Q: What stands out at the site this nanobody faces on the enamine deaminase RidA from Alphaproteobacteria?

A: The target's only histidine, which sits in a loop and offers a ring for both packing and hydrogen bonding. Other loops and one face of a helix complete the site. All structures and binding outcomes here are computed predictions, not measurements.

Q: The target sequence is: MSRKQVFGSSHVPLSPAVRAGDFVFVSGQVPVRADGTVVDGGIEPQTRQVLENVKAALALAGATMDDVVKTTVWIEDARDFGGMNKVYGSVFAKEPPARTTVESRLMIDIKVEIEAVAYAPVK

The starting nanobody, numbered sequentially rather than by an antibody scheme, is: QLQLVESGGGLVQAGGSLRLSCTASGSVDFLGWFRQGPGKEREFVAVINFVMGGIYYVDSVKGRFTISRDNAKNTLYLQMNSLKSEDTAVYYCAAKEYYISGSYDYWGKGTRVTVSS

A model of the two together, with the target as the first chain:
């Protein structure tokens, strides 16, 4: 199958998850809970929520965190790298994906955003 | 600019029912209800998450309130059953964008619900 499948929805022109063959692409996730509320408490609780949202988006397309082969991490303040990395490492403890980490101003008032690419062959 | 217009508030006896409506002028990622009781802070009531799906309620209204949507009319409903005096509040329709804003940024003017004993 070479067809593009989209999962979830958004008011802006993006899909939370897209499957193209064996690959799943997850749009950048932000530290917003399923009920729309933003997570307080700094880089660690925000990173935890972002990774939970990555997991939820992957699940829409039938993939898991173990399938992730690439991530991109944006942090608003480079001094938060240690705190972000601590939580990230607890989730990607085994065979971590390839990663890019950059400091950048984010589109909303948050500390971290993460996108992911997964390799999840369909049987 | 997104416009949210509520209707359906009124006076109702305890144990009774009321249905609130909210018409949205465009699509959003989260659309739901908050309320503010006398002397209280505004609190979350119910929301539809259009991003990854799901309907979420505050515990105090579970089983009594039902949120739903008419896609053709771009209208959100809150069916309130088994009303109690503590449900007395101004009810606000609220919306946010998942990828653009950090908080609920769009608010209606509110519709008053009074539950009498």
């Amino acid at each position: 199958m070479s067809r593009k499948q989209v999962f979830g929805s958004s008011h802006v022109p993006l899909s939370p998850a897209v499957r193209a063959g064996d690959f799943v692409f997850v749009s950048g996730q932000v530290p917003v809970r399923a009920d729309g509320t933003v997570v307080d408490g700094g880089i660690e609780p925000q990173t935890r929520q972002v990774l939970e949202n990555v997991k939820a988006a992957l699940a829409l397309a039938g993939a898991t965190m173990d399938d992730v082969v690439k991530t991109t991490v944006w942090i608003e303040d480079a001094r938060d790298f240690g705190g972000m990395n601590k939580v990230y490492g607890s989730v990607f403890a085994k065979e971590p994906p390839a990663r890019t980490t950059v400091e950048s101003r984010l589109m909303i008032d948050i500390k971290v955003e993460i996108e992911a690419v997964a390799y999840a062959p369909v049987k | 600019q997104l416009q949210l217009v509520e209707s359906g508030g009124g006076l109702v006896q305890a144990g009774g029912s009321l249905r609130l409506s909210c018409t949205a002028s465009g699509s959003v990622d989260f659309l739901g209800w908050f309320r503010q009781g006398p002397g209280k802070e505004r609190e979350f009531v119910a929301v539809i998450n259009f991003v990854m799906g799901g309907i979420y309620y505050v515990d105090s209204v579970k089983g009594r309130f039902t949120i739903s949507r008419d896609n053709a009319k771009n209208t959100l409903y809150l069916q309130m059953n088994s009303l109690k005096s503590e449900d007395t509040a101004v009810y606000y329709c609220a919306a946010k964008e998942y990828y653009i804003s950090g908080s609920y940024d769009y608010w209606g003017k509110g519709t008053r619900v009074t539950v009498s004993s």

Which direction does affinity move with Gly102Thr in the binder?

A: Upward, the predictions say. Glycine only grazes the target's Val38, whereas threonine rests against Val38, Ile108 and Asp109, and binder Lys96 gains contact with target Val32. A side chain here probably fills space that glycine leaves empty. This candidate becomes the parent, the design on which replacements are made and judged.

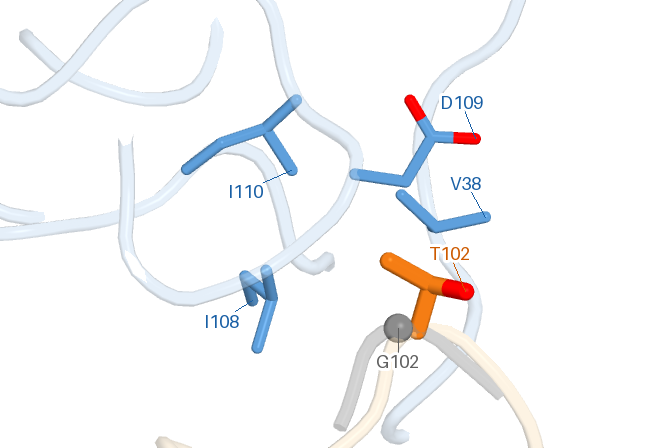
Gly102Thr, with the old residue gray, the new one orange, and target Val38, Ile108, Asp109 and Ile110 blue. Dashes in these pictures mark polar contacts in a single prediction; only those that persist from model to model count as bonds in the text.

Q: How would Val47Tyr change the interaction with the target?

A: It is predicted to weaken it greatly. Valine lies against target Asp35, and with tyrosine the binder cannot be placed reliably. The ring may be too bulky, though there are no new contacts to confirm that.

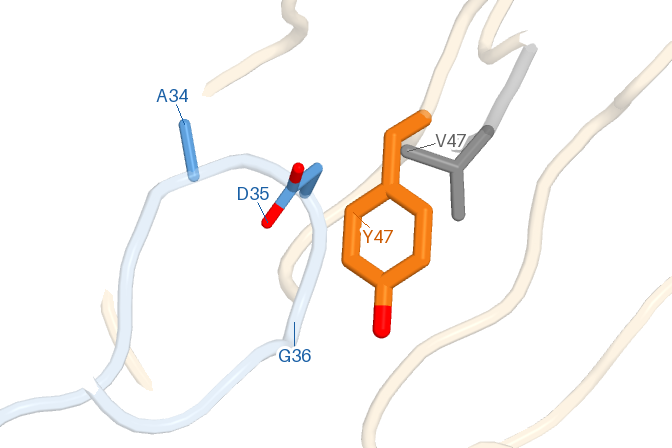
Val47Tyr beside target Ala34, Asp35 and Gly36.

Q: Does Tyr98Leu/Tyr104Arg retain, exceed or fall short of the parent's binding?

A: It falls far short in the predictions. In the parent, Tyr98 hydrogen-bonds to target Gln29 and Asn53 and leans on Val30 and Val32, while Tyr104 bonds to the Asp35 backbone and touches Gly36. The candidate has no dependable bound structure, and neither replacement can be blamed alone.

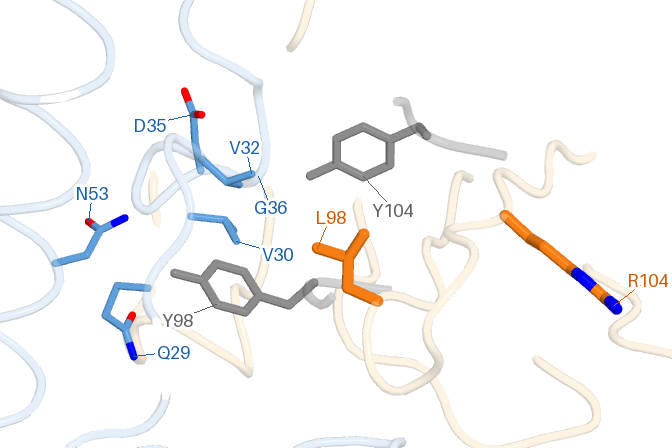
Tyr98Leu/Tyr104Arg laid onto the parent's pose, with target Gln29, Val30, Val32, Asp35, Gly36 and Asn53.

Q: I'm tempted to drop Tyr56Ile/Ser101Leu. Would that mean missing a better binder?

A: No, drop it; predicted binding declines sharply. Ile56 meets target Ala34 and Asp35 as tyrosine does, and position 101 only brushes target Ile108 either way. Binder Lys96 loses target Val32, but the contacts don't explain so large a fall.

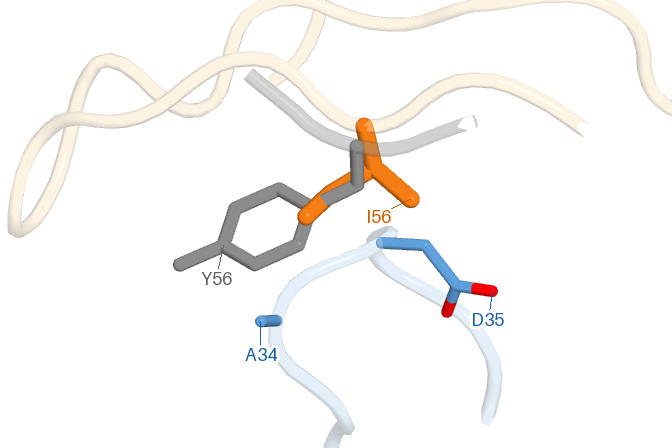
Tyr56Ile beside target Ala34 and Asp35.

Q: How do you rate Tyr56Asp as a modification?

A: Most likely harmful to predicted binding. Aspartate keeps target Ala34 but loses Asp35, plausibly because the negative charges repel. Binder Asn49 and Glu97 also lose their hydrogen bonds to target Ala34 and His11, respectively.

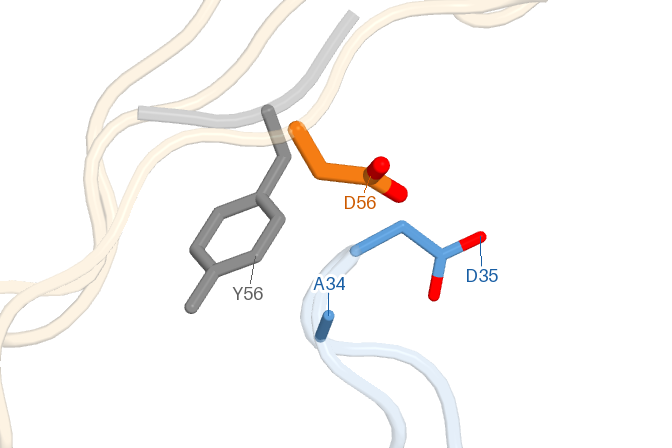
Tyr56Asp beside target Ala34 and Asp35.

Q: If Met52Asn were made, would binding suffer?

A: Yes, it is expected to suffer badly. Methionine lies on Ala56, Ala57 and Leu60, a nonpolar patch of the target's helix, and with asparagine no trustworthy pose emerges. A short polar amide seems a poor match for that surface.

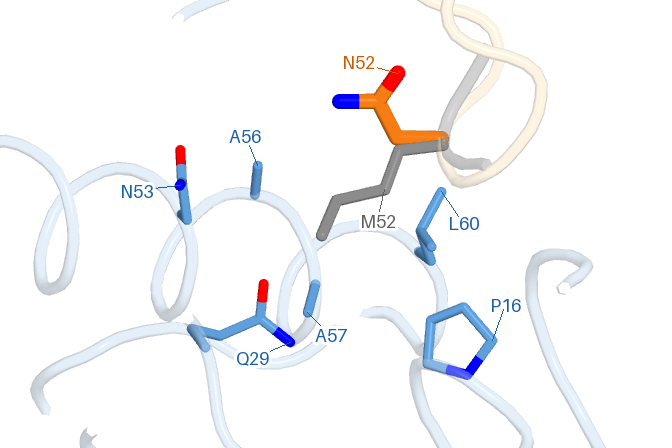
Met52Asn near target Asn53, Ala56, Ala57 and Leu60.

Q: Which way does affinity move with Met52Gln/Tyr98Leu?

A: Downward, as modelled. Gln52 still covers the helix patch and adds a hydrogen bond to target Gln29. Leu98 keeps target Val30 and Val32 but cannot make tyrosine's bonds to Gln29 and Asn53. The cost could come from those lost bonds, from putting an amide on a nonpolar patch, or from both.

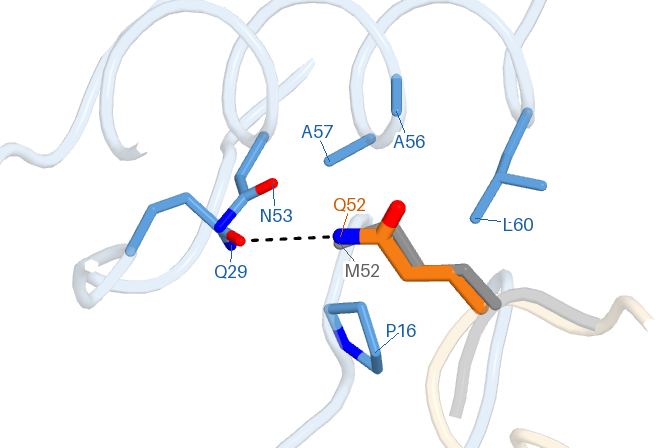
Met52Gln near target Gln29, Ala56, Ala57 and Leu60.

Q: How would Met52Val change the interaction?

A: It would weaken it, by the predictions. Valine reaches target Leu60 but misses Ala56 and Ala57, and contacts gained elsewhere don't compensate. Being nonpolar is apparently not enough here; the side chain also needs length.

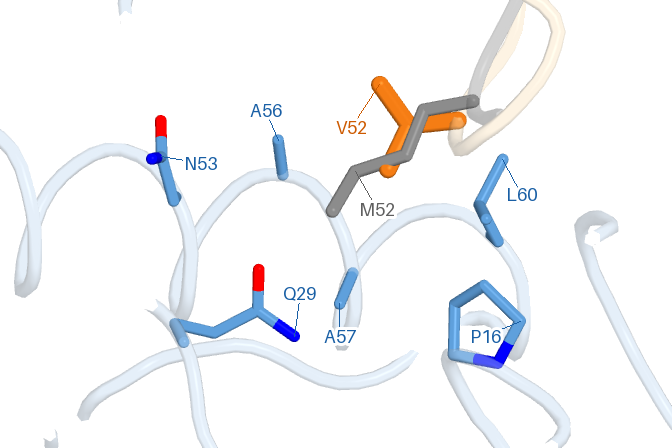
Met52Val near target Ala56, Ala57 and Leu60.

Q: Does Thr102Phe retain, exceed or fall short of the parent's binding?

A: It is predicted to retain it. Phenylalanine keeps target Val38 and trades Ile108 and Asp109 for Ile110. At target His11, a hydrogen bond from the backbone of binder Ser27 appears as Glu97's disappears. The extra bulk brings no evident benefit, so Thr102 stays.

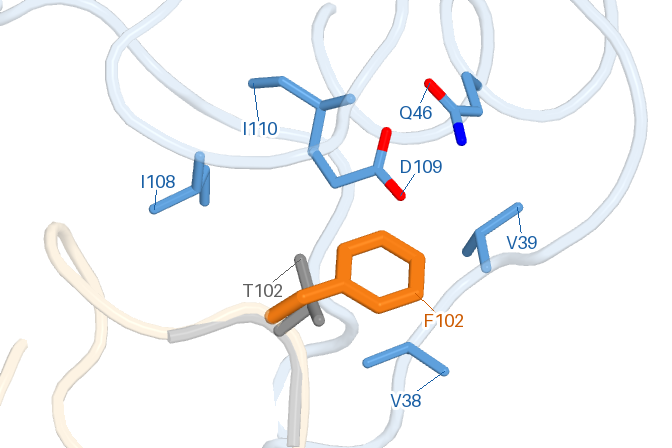
Thr102Phe among target Val38, Ile108, Asp109 and Ile110.

Q: I'm tempted to drop Val51Tyr. Would I miss a better binder?

A: Yes, keep it; it is predicted to bind better. The backbone hydrogen bond to target Ser9 remains, while tyrosine adds packing against Ser10 and Pro16 and a hydrogen bond to Gln29. Next door, binder Met52 gains target Pro16 and Asn53. A ring with a polar tip seems to span a gap that valine cannot. The parent now carries Val51Tyr/Gly102Thr.

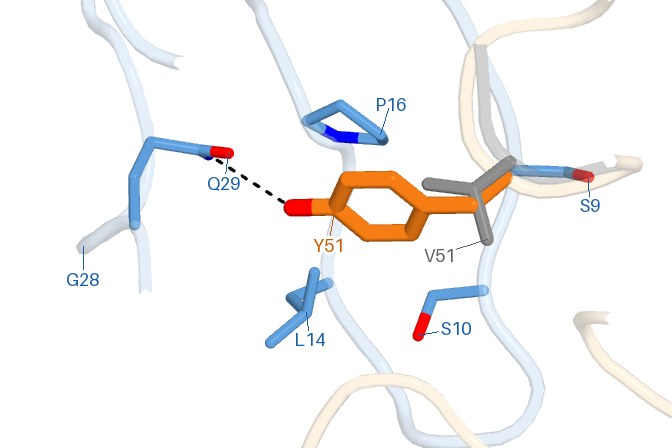
Val51Tyr among target Ser9, Ser10, Pro16 and Gln29.

Q: How do you rate Phe50Tyr?

A: Most likely neutral for predicted binding. Either residue bonds to target Ser9 through its own backbone, which needs no hydroxyl. Elsewhere, gains and losses may cancel: binder Ser27 and Tyr98 pick up target His11 and Lys96 bonds to target Gly36, while Tyr56 loses target Asp35 and Tyr98 its bond to target Gln29. The parent is unchanged.

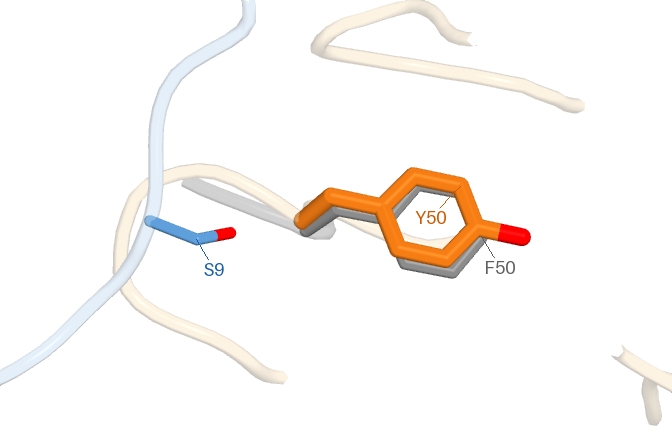
Phe50Tyr beside target Ser9.

Q: If Val28Ala/Phe50Tyr were made, would binding suffer?

A: No, predicted binding actually improves. Val28 has no steady target contact, Ala28 just skims target His11, and position 50 keeps its backbone bond. Since Phe50Tyr alone is neutral, Val28Ala appears to make the difference, by itself or together with Tyr50. The contacts hardly explain why, as they shift much as with Phe50Tyr alone, including binder Tyr98 leaving target Gln29 for His11. Both replacements join the parent.

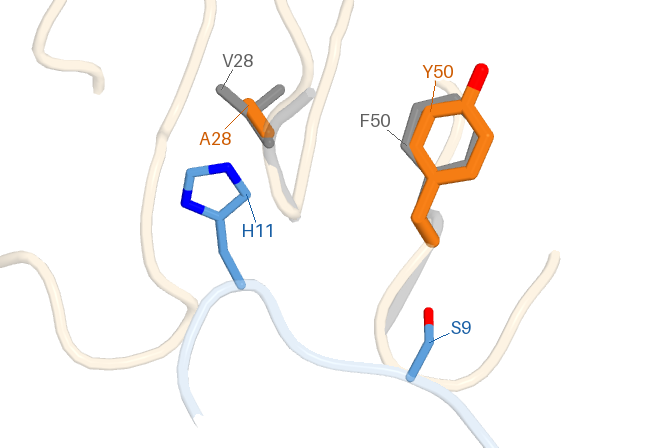
Val28Ala/Phe50Tyr with target Ser9 and His11.

Q: Which direction does affinity move with Tyr56Gln?

A: Nowhere much; the computed affinity stays put. Tyrosine in this parent touches only target Ala34, and glutamine touches Ala34 and Asp35. An aromatic ring therefore seems dispensable here, though the parent keeps Tyr56.

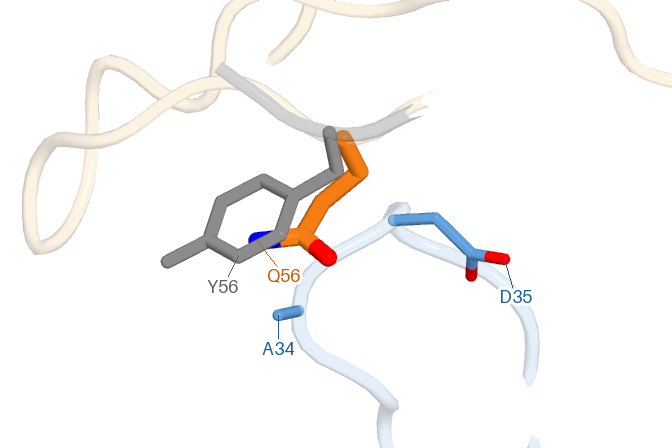
Tyr56Gln beside target Ala34 and Asp35.

Q: How would Tyr99Ser change the interaction?

A: It is expected to weaken it. In the starting design Tyr99 rests on target Leu14, but in this parent it fills Tyr98's former role, bonding to target Gln29, Asn53 and the Val30 backbone and lying against Gln29, Val30 and Val32. Serine scarcely reaches Val30 and Ile108. Binder Tyr98 returns to Gln29, apparently without making up for the missing ring.

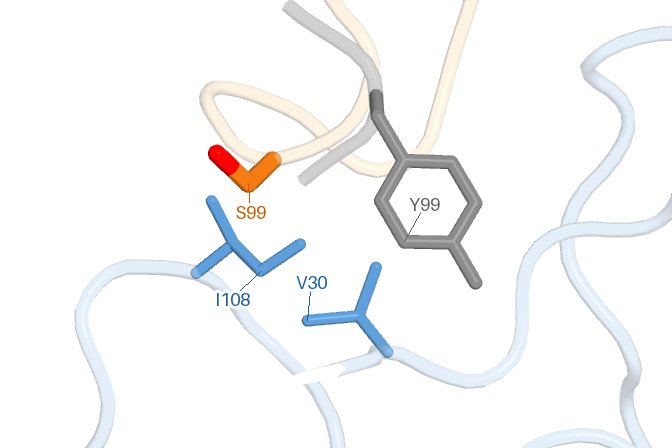
Tyr99Ser, with the parent laid onto the new pose, near target Val30 and Ile108.

Q: Does Tyr51Val/Thr102Pro retain, exceed or fall short of the parent's binding?

A: It falls short, as computed. Val51 keeps the backbone bond to target Ser9 but gives up Ser10, Pro16 and Gln29. Pro102 sits against target Val38, whereas threonine in this parent only brushes Val38, Ile108 and Asp109. The lost contacts point toward position 51, but this pair cannot separate the two effects.

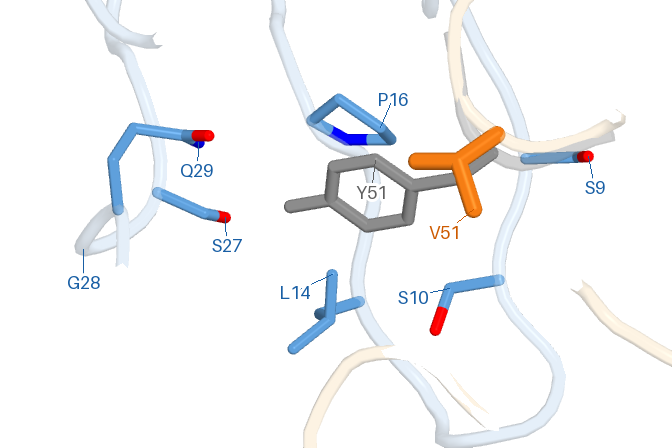
Tyr51Val among target Ser9, Ser10, Pro16 and Gln29.

Q: If I drop Tyr51Val alone from the panel, do I miss a better binder?

A: No, predicted binding declines. The same side-chain contacts vanish, leaving the bond to target Ser9. This supports the value of Tyr51 and shows that the previous decline need not be due to proline.

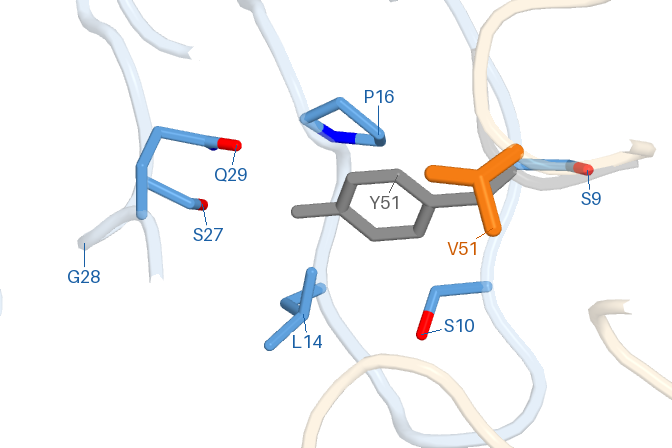
Tyr51Val as a single replacement, with target Ser9, Ser10, Pro16 and Gln29.

Q: How do you rate Met52Asn on the present parent?

A: Very harmful, going by the predictions. Methionine covers target Asn53, Ala56, Ala57 and Leu60, while asparagine makes only glancing contact with Leu60. Binder Asn49, Lys96 and Glu97 lose hydrogen bonds too, suggesting that the hold on the helix steadies other parts of the interface.

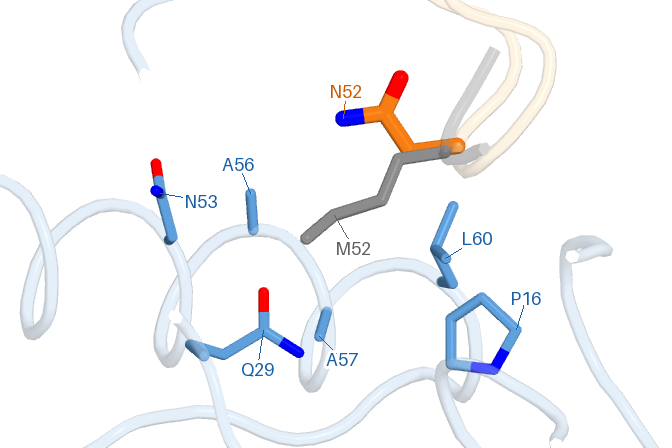
Met52Asn facing target Asn53, Ala56, Ala57 and Leu60.

Q: Which design comes out best overall?

A: The one carrying Val28Ala/Phe50Tyr/Val51Tyr/Gly102Thr. It is predicted to bind far better than the start, and its interface is modelled with confidence.

Its sequence is: QLQLVESGGGLVQAGGSLRLSCTASGSADFLGWFRQGPGKEREFVAVINYYMGGIYYVDSVKGRFTISRDNAKNTLYLQMNSLKSEDTAVYYCAAKEYYISTSYDYWGKGTRVTVSS

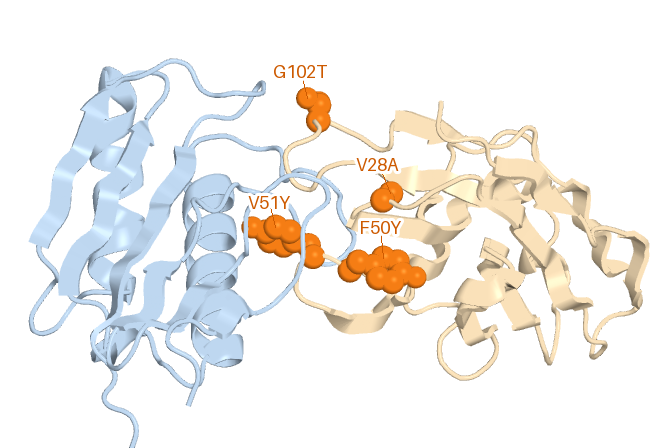
The whole final complex, with the target pale blue, the binder pale orange and the side chains that differ from the start as orange spheres.

Q: So what does this target want from a binder?

A: The predictions favor a long nonpolar side chain at binder position 52, with methionine the best tried, to cover the target's helix. They favor tyrosines at 51 and 99, whose rings pack against loops while hydrogen-bonding to target Gln29. At 102, threonine does better than glycine and phenylalanine adds nothing further, while alanine is favored at 28 alongside Tyr50. Around these, binder Ser27, Asp29, Glu97 and Tyr98 hold target His11, and binder Phe30, Phe44, Val47, Asn49, Lys96 and Tyr104 enclose the target loop from Ala34 to Gly36, though most of those positions are untested.

The predictions argue against shortening positions 51, 52 or 99, above all with asparagine at 52. Near target Asp35, they disfavor a bulky tyrosine at binder position 47 and a negative charge at 56, where neutral glutamine is tolerated. Tyr98Leu/Tyr104Arg and Tyr56Ile/Ser101Leu are also best avoided as pairs, although each replacement's share of the harm is unresolved.